Q: The target is a DUF3006 domain-containing protein from Bacillota: MKAVIDRWEGEYAVLDIQGKIANIKKDQIPPDAREGDVLVKKHGQWMVDRKSSEKIKQETDHLADELWED

The starting antibody Fv, numbered sequentially along each chain, is: VH: EVQLVESGGGVVQPGRSLRLSCAASGFTFPNANMHWVRQAPGKGLEWVAVISSNGSEKYYADSVKGRFTISRDNSKSTLYLQMNNLRAEDTAVYYCARDRKIRSGSGRFVIQPIGYWGQGTLVTVSS VL: QSVLTQPPSVSAAPGQKVTISCSGSSSNIGFLQVSWYQQLPGTAPKLLIYDDDDRESGIPDRFSGSKSGTSATLGITGLQTGDEADYYCGTWDLSLEAEVFGGGTKLTVL

This is the structural model for those sequences.
Amino acid sequence: MKAVIDRWEGEYAVLDIQGKIANIKKDQIPPDAREGDVLVKKHGQWMVDRKSSEKIKQETDHLADELWED
Amino acid sequence: EVQLVESGGGVVQPGRSLRLSCAASGFTFPNANMHWVRQAPGKGLEWVAVISSNGSEKYYADSVKGRFTISRDNSKSTLYLQMNNLRAEDTAVYYCARDRKIRSGSGRFVIQPIGYWGQGTLVTVSS
Amino acid sequence: QSVLTQPPSVSAAPGQKVTISCSGSSSNIGFLQVSWYQQLPGTAPKLLIYDDDDRESGIPDRFSGSKSGTSATLGITGLQTGDEADYYCGTWDLSLEAEVFGGGTKLTVL
């Protein structure tokens, strides 16, 4: 099961977990995680899924490039 | 001080309907997600439903889906539970409850601990 | 049958310690945070512990919470007769799209 960091609110990360919103304490989130990163939970710990995070960034950047055609 | 006061409980026959109300005070009601939780006599807690602060999202326990409707009137600081096609297993004390934290914003439902409870109103479904 | 499993009862003498377990699954305790509620006889539940291990305001530090994997534990030290109550764990379940509670544990202080 994967989650996406939607934003930070105070001492919580606001996660989108398959369409549901949950607040998870920041101290449980890897310190290098950023908004838009994909997280997975392995061995009871949240970890950044680098492959999924990069794929989402590439797809977003590609769509933006296509919309800007001069 | 947060106060939640339920009303509308009573004795009804199976198949009938009943509407519960919960009057809220001591907090900004439009900023709170609200729940109904029930407890059959001598039994444990059973969550019934939740409604987001602006009313846009609603979730129900499987045992009540299609029969119960949660709603709210933010101008009156009041939460409601419409209970249709009541059955004997719906006999319980019904508690109004509020999420631990309230917040202004989009009004989307956010998973949170339940933080405050009313004292309950008894619904008895009996022939 | 409760989605979350708790022992039906526990007991200990005044001044002793007890723990109350709550066993769930990856769709609830394994992914999300657990709360604990106390229900004194004839009263409504009240929140004791939220976010696995944080005490609600006004709750003495002899109440504690912890979580490991898909199980959570409420610890109560220095038991007092006023601690006799039913205790429930609760959390959200992602598969059911619902809040779920344990079946409750009756604490008796002998």

A: All structures and binding effects described here are computed predictions, not laboratory measurements.

Q: The first round is VH Q112→E, in CDR-H3. What happens?

A: The glutamine has no steady contact with the target. The mutant is predicted to bind better and becomes the working design. The glutamate hydrogen-bonds to target N23, probably because a carboxylate accepts a bond from that amide more readily than glutamine does.

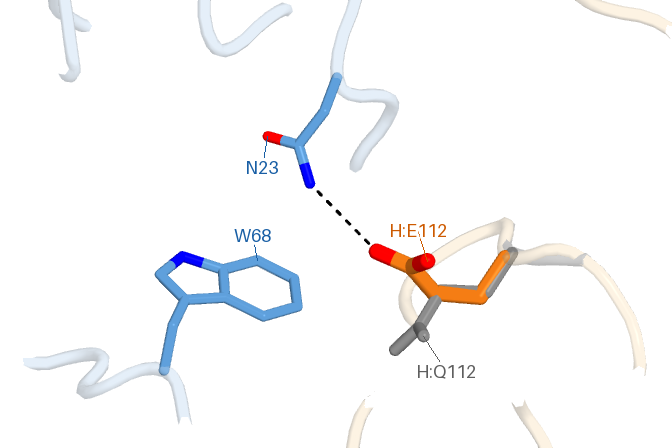
VH Q112→E beside target N23 and W68, with the old side chain gray, the new one orange and target residues blue. Dashes in these pictures mark polar contacts in a single prediction; some don't hold up in repeat predictions, and the text doesn't count them.

Q: What about VL E99→D, in CDR-L3?

A: This glutamate also lacks a steady target contact. The calculation favors the mutation, and it is kept. The shorter aspartate finds no partner on the target either, so the contacts do not explain the gain.

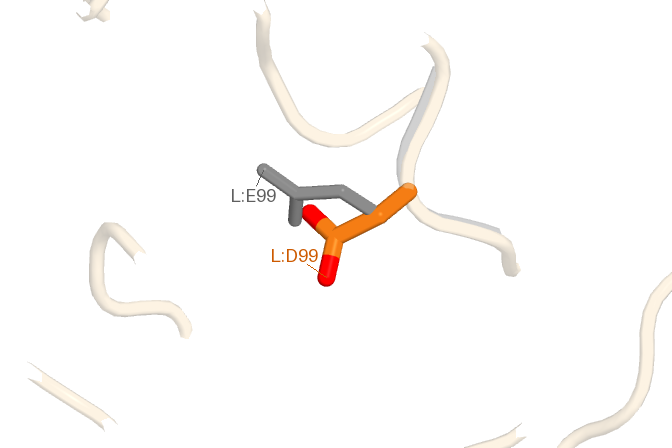
VL E99→D, with no target residue close enough to draw.

Q: How does VH I102→D fare in CDR-H3?

A: The isoleucine has no lasting hold on the target. Predicted binding is about the same, so the working design stays as it is. VL E97 gains packing against target K20, but the aspartate engages nothing steadily, which may be why the swap matters little.

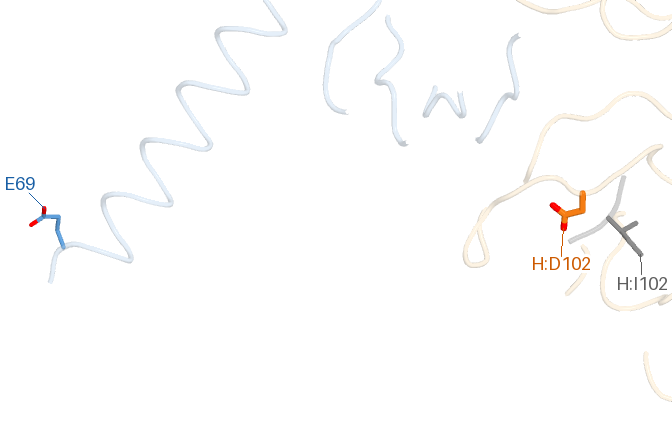
VH I102→D, shown with target E69.

Q: And its neighbor, VH K101→F?

A: The lysine makes no consistent target contact. The mutant is expected to be a far stronger binder and is carried forward. Phenylalanine makes no steady contact either, but the pose shifts. VH R103 now lies against target Y12 and N23, and the VH S104 backbone hydrogen-bonds to target R7. VL G30 gives up its backbone hydrogen bond to target K41, and VL D53 its salt bridge to target K25. The benefit seems indirect, perhaps from the ring reshaping CDR-H3.

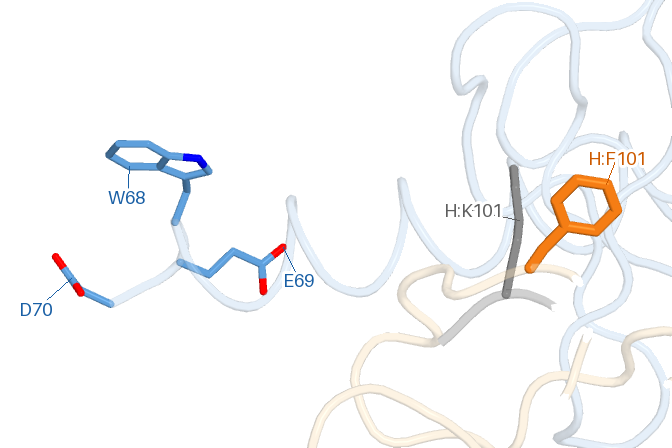
VH K101→F, shown with target W68, E69 and D70.

Q: What does VH E112→Q, restoring the original residue, do in this setting?

A: The glutamate is hydrogen-bonded to target N23. Reverting it is strongly disfavored by the calculation, so it stays. Glutamine holds no steady contact, the new contacts of VH R103 and S104 vanish, and those of VL G30 and D53 return. This suggests that the bond to N23 helps sustain the shifted pose.

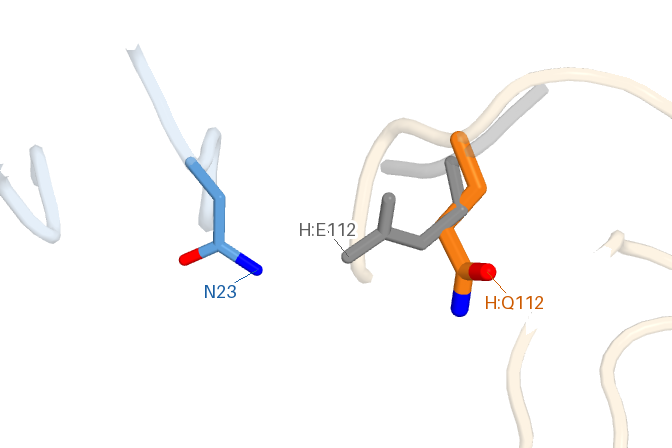
VH E112→Q beside target N23.

Q: What comes of VL F31→Y, in CDR-L1?

A: The phenylalanine nestles against target M1, I17, K41 and W46. Tyrosine is predicted to bind far worse and is dropped. It hydrogen-bonds to the M1 backbone and keeps the other packing, except with I17. Despite some gains elsewhere, CDR-H3 loses contacts with target D6, R7 and Y12. Accommodating a hydroxyl at this largely nonpolar patch may displace the binder.

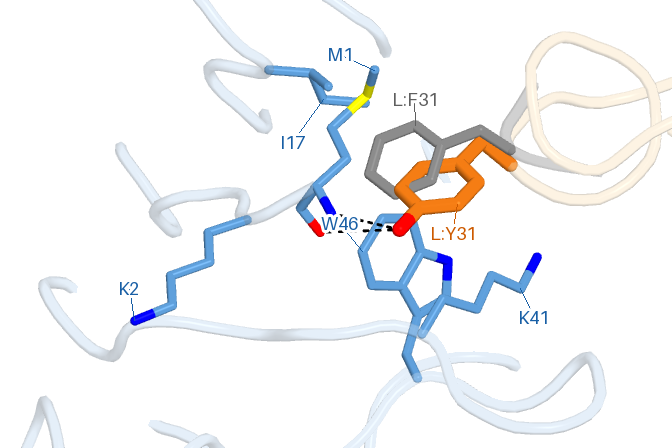
VL F31→Y among target M1, K2, I17, K41 and W46.

Q: And VH F109→W, in CDR-H3?

A: This phenylalanine rests on target K20, and its backbone hydrogen-bonds to that of target I21. The mutant underperforms badly in silico and is set aside. No reliable pose emerges, so its contacts are unknown, though the larger ring may simply not fit.

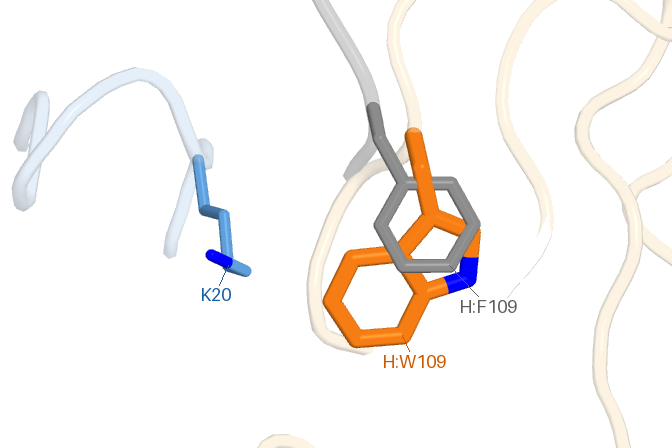
VH F109→W beside target K20.

Q: How does VL D54→I, in CDR-L2, compare with the working design?

A: The aspartate forms a salt bridge with target K25. The mutation is computed to be unfavorable and is not kept. Isoleucine only grazes target Y12, and the pose shifts, trading the contacts of VH R103 and S104 for others, such as VL F31 against target L15. Losing the charge pair is a likely cause.

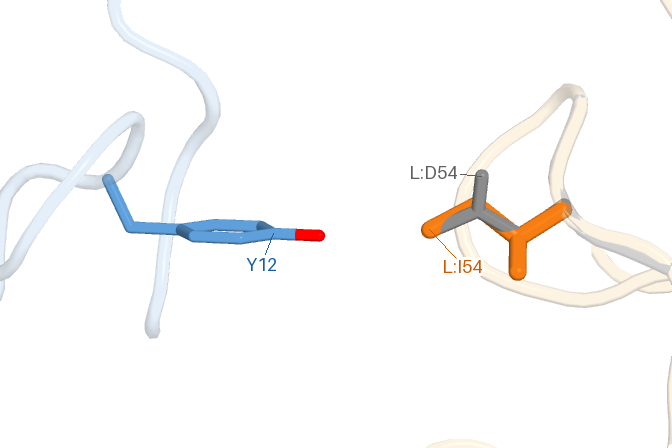
VL D54→I beside target Y12.

Q: What happens with VL L94→N, in CDR-L3?

A: The leucine lies against target M1 and I17. A far weaker binder is expected, so leucine stays. Asparagine keeps only M1, while VL F31 stops packing against target K41 and VL Q33 against target I24. New contacts with target K25 and K41 apparently cannot offset placing a polar amide on a hydrophobic surface.

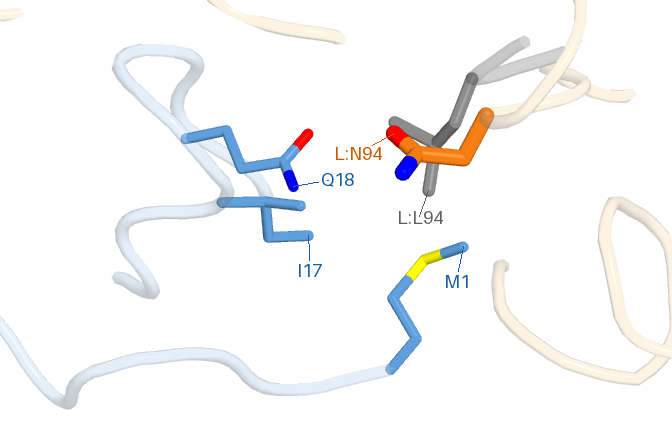
VL L94→N with target M1, I17 and Q18.

Q: What about VL Q33→Y, in CDR-L1?

A: The glutamine hydrogen-bonds to the backbone of target N23 and touches target I24. The calculation has no real preference, and the working design is unchanged. Tyrosine makes no steady contact, so the glutamine's interactions seem to contribute little.

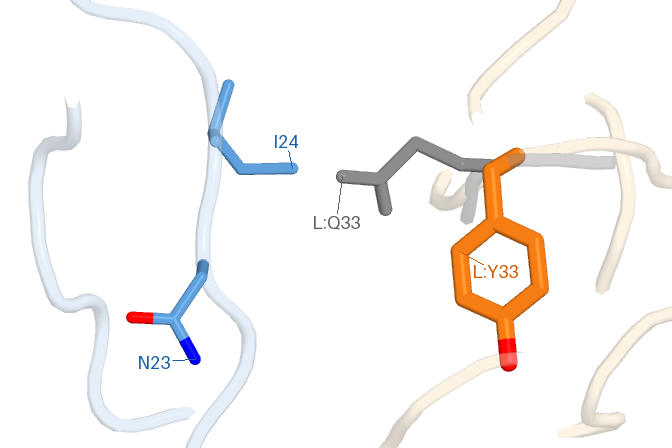
VL Q33→Y with target N23 and I24.

Q: How does the round with VH R103→Y go?

A: The arginine packs against target Y12 and N23. Tyrosine is computed to be highly unfavorable and is discarded. It hydrogen-bonds to N23, but the packing is gone, as is the bond from VH S104 to target R7. A rigid ring probably cannot follow this surface as the long, flexible arginine does.

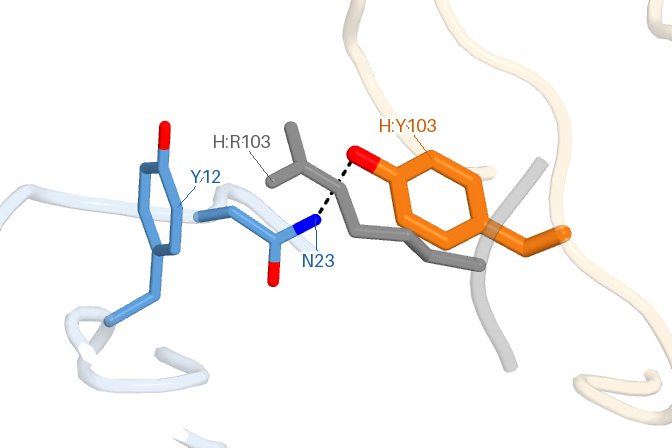
VH R103→Y with target Y12 and N23.

Q: And VL F31→T?

A: The ring, again, contacts target M1, I17, K41 and W46. This mutant is predicted to bind far worse, so phenylalanine remains. Threonine reaches only I17 and W46, and although contacts form elsewhere, CDR-H3 again loses ones with target D6, R7 and Y12. Taken with tyrosine, this suggests the patch needs a side chain that is both large and nonpolar.

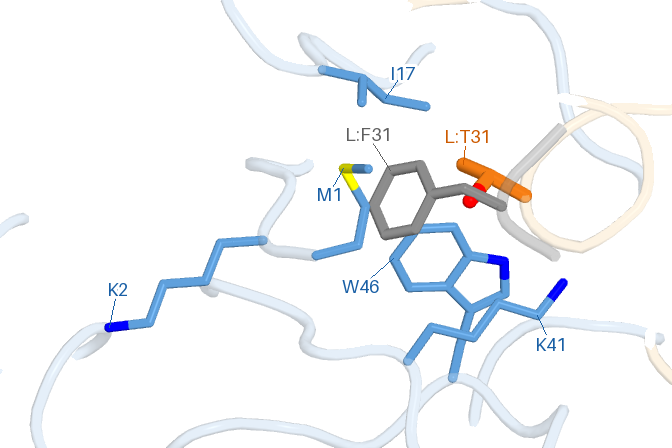
VL F31→T among target M1, K2, I17, K41 and W46.

Q: What does VH R103→S do?

A: It replaces the same arginine that lies on target Y12 and N23. The calculation strongly disfavors it, and it is not adopted. Serine has no steady partner, VH S104 lets go of target R7, and VH R108 leaves target G19. Serine is presumably too short, and the tyrosine result implies that bulk alone is no substitute.

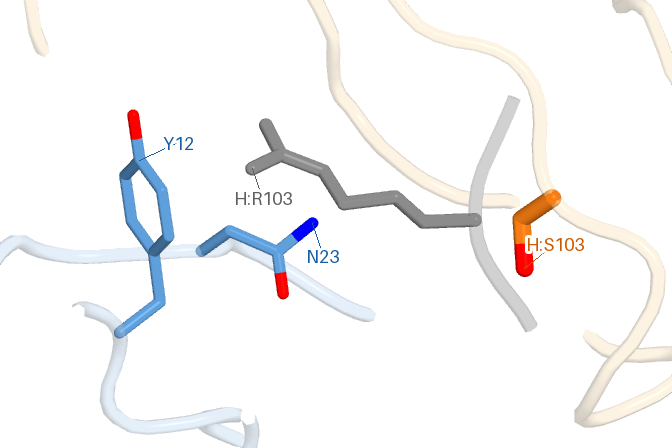
VH R103→S with target Y12 and N23.

Q: How about VL D54→N?

A: The aspartate pairs with the charge of target K25. The mutant underperforms in silico, so aspartate is retained. Asparagine still hydrogen-bonds to K25, and VL D51 and D53 also engage that lysine. As with isoleucine, the inference is that a negative charge matters at this particular position.

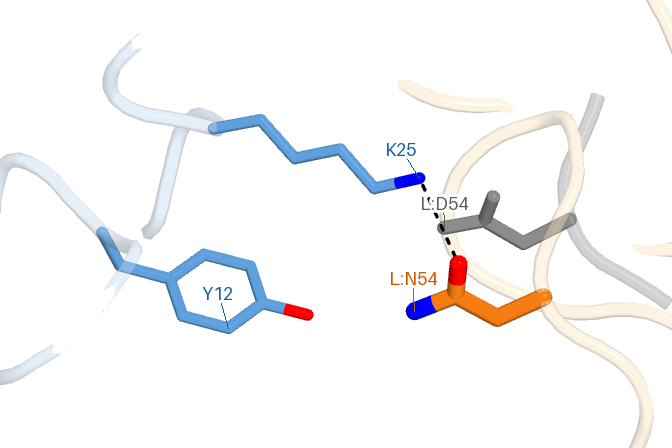
VL D54→N with target Y12 and K25.

Q: What follows from VH Y59→R, in CDR-H2?

A: The tyrosine leans on target K20. Predicted binding is essentially unchanged, and the working design keeps tyrosine. Arginine puts a positive charge near that lysine, while the VL F31 backbone gains a hydrogen bond to target K41. The contacts do not clearly explain why the like charge is tolerated.

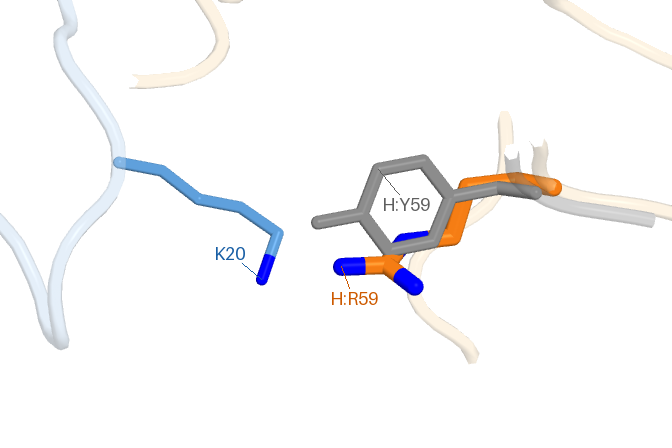
VH Y59→R beside target K20.

Q: And VL L32→F, in CDR-L1?

A: The leucine only brushes target I17 and A22. The mutant is expected to be a much weaker binder and is left behind. Phenylalanine packs against both residues, but VH R103 and S104 lose their contacts while VL G30 and D53 regain theirs. The added bulk may tip the binder back toward its earlier pose.

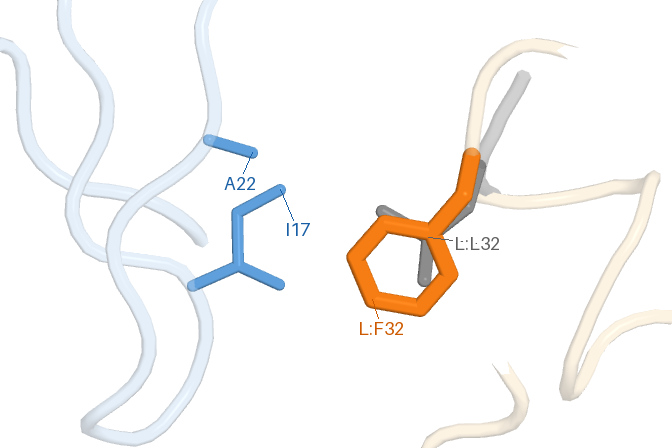
VL L32→F with target I17 and A22.

Q: What is the effect of VH R108→F, in CDR-H3?

A: The arginine forms salt bridges with target D6 and D16, lies against G19 and I21, and sits near the like charge of R7. The mutation is computed to be very unfavorable and is not taken up. Phenylalanine retains only I21, and VH R103 and S104 disengage, although VL gains some polar contacts. The likely reason is that a neutral ring cannot pair with the aspartates.

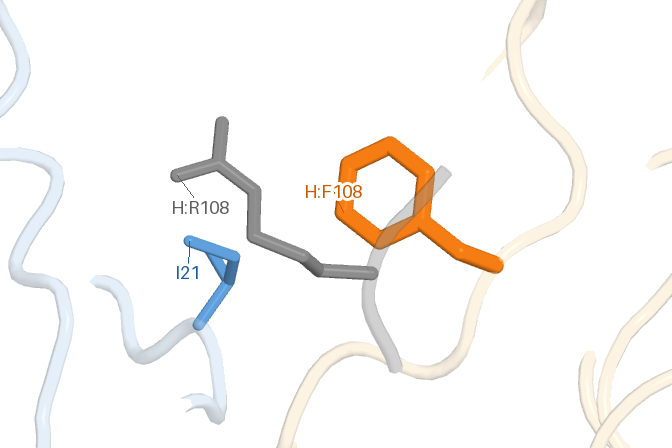
VH R108→F beside target I21.

Q: Which design comes out best overall?

A: The one carrying VH Q112→E, VL E99→D and VH K101→F. It is predicted to bind far better than the start, with a confidently modelled interface. Its sequence is: VH: EVQLVESGGGVVQPGRSLRLSCAASGFTFPNANMHWVRQAPGKGLEWVAVISSNGSEKYYADSVKGRFTISRDNSKSTLYLQMNNLRAEDTAVYYCARDRFIRSGSGRFVIEPIGYWGQGTLVTVSS VL: QSVLTQPPSVSAAPGQKVTISCSGSSSNIGFLQVSWYQQLPGTAPKLLIYDDDDRESGIPDRFSGSKSGTSATLGITGLQTGDEADYYCGTWDLSLEADVFGGGTKLTVL

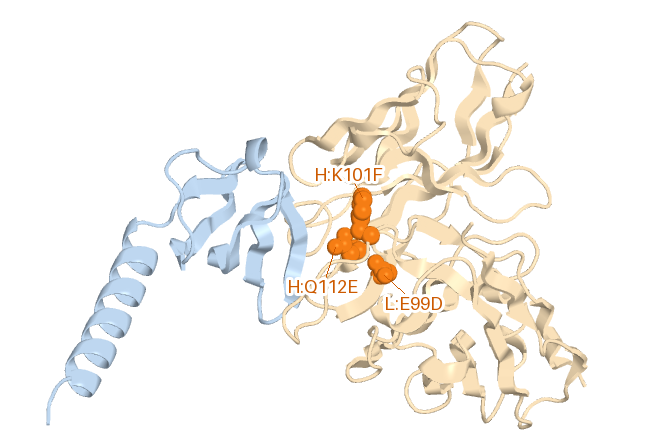
The whole final complex, with the target pale blue, the binder pale orange and the side chains that differ from the start as orange spheres.

Q: So what does this target want from a binder?

A: The predictions favor a CDR-H3 that runs along the target strand at K20 and I21, with VH F109 and I111 making backbone hydrogen bonds. Around it, they favor arginine at VH 108 for target D6 and D16, arginine at VH 103 for target Y12 and N23, and glutamate at VH 112 for N23. In VL, they favor hydrophobic F31 and L94 on the patch around target M1 and I17, and an acidic residue at 54 facing target K25. VH F101 and VL D99 are also preferred, apparently for indirect reasons.

VH 59, VH 102 and VL 33 each tolerate the one replacement tried. The calculations argue against neutralizing the favored charges, adding polarity at VL 31 or 94, or enlarging VH 109 or VL 32. Many disfavored mutations, even in VL, cost CDR-H3 its contacts with target R7 and Y12, so a new local contact is best judged by what happens across the whole interface.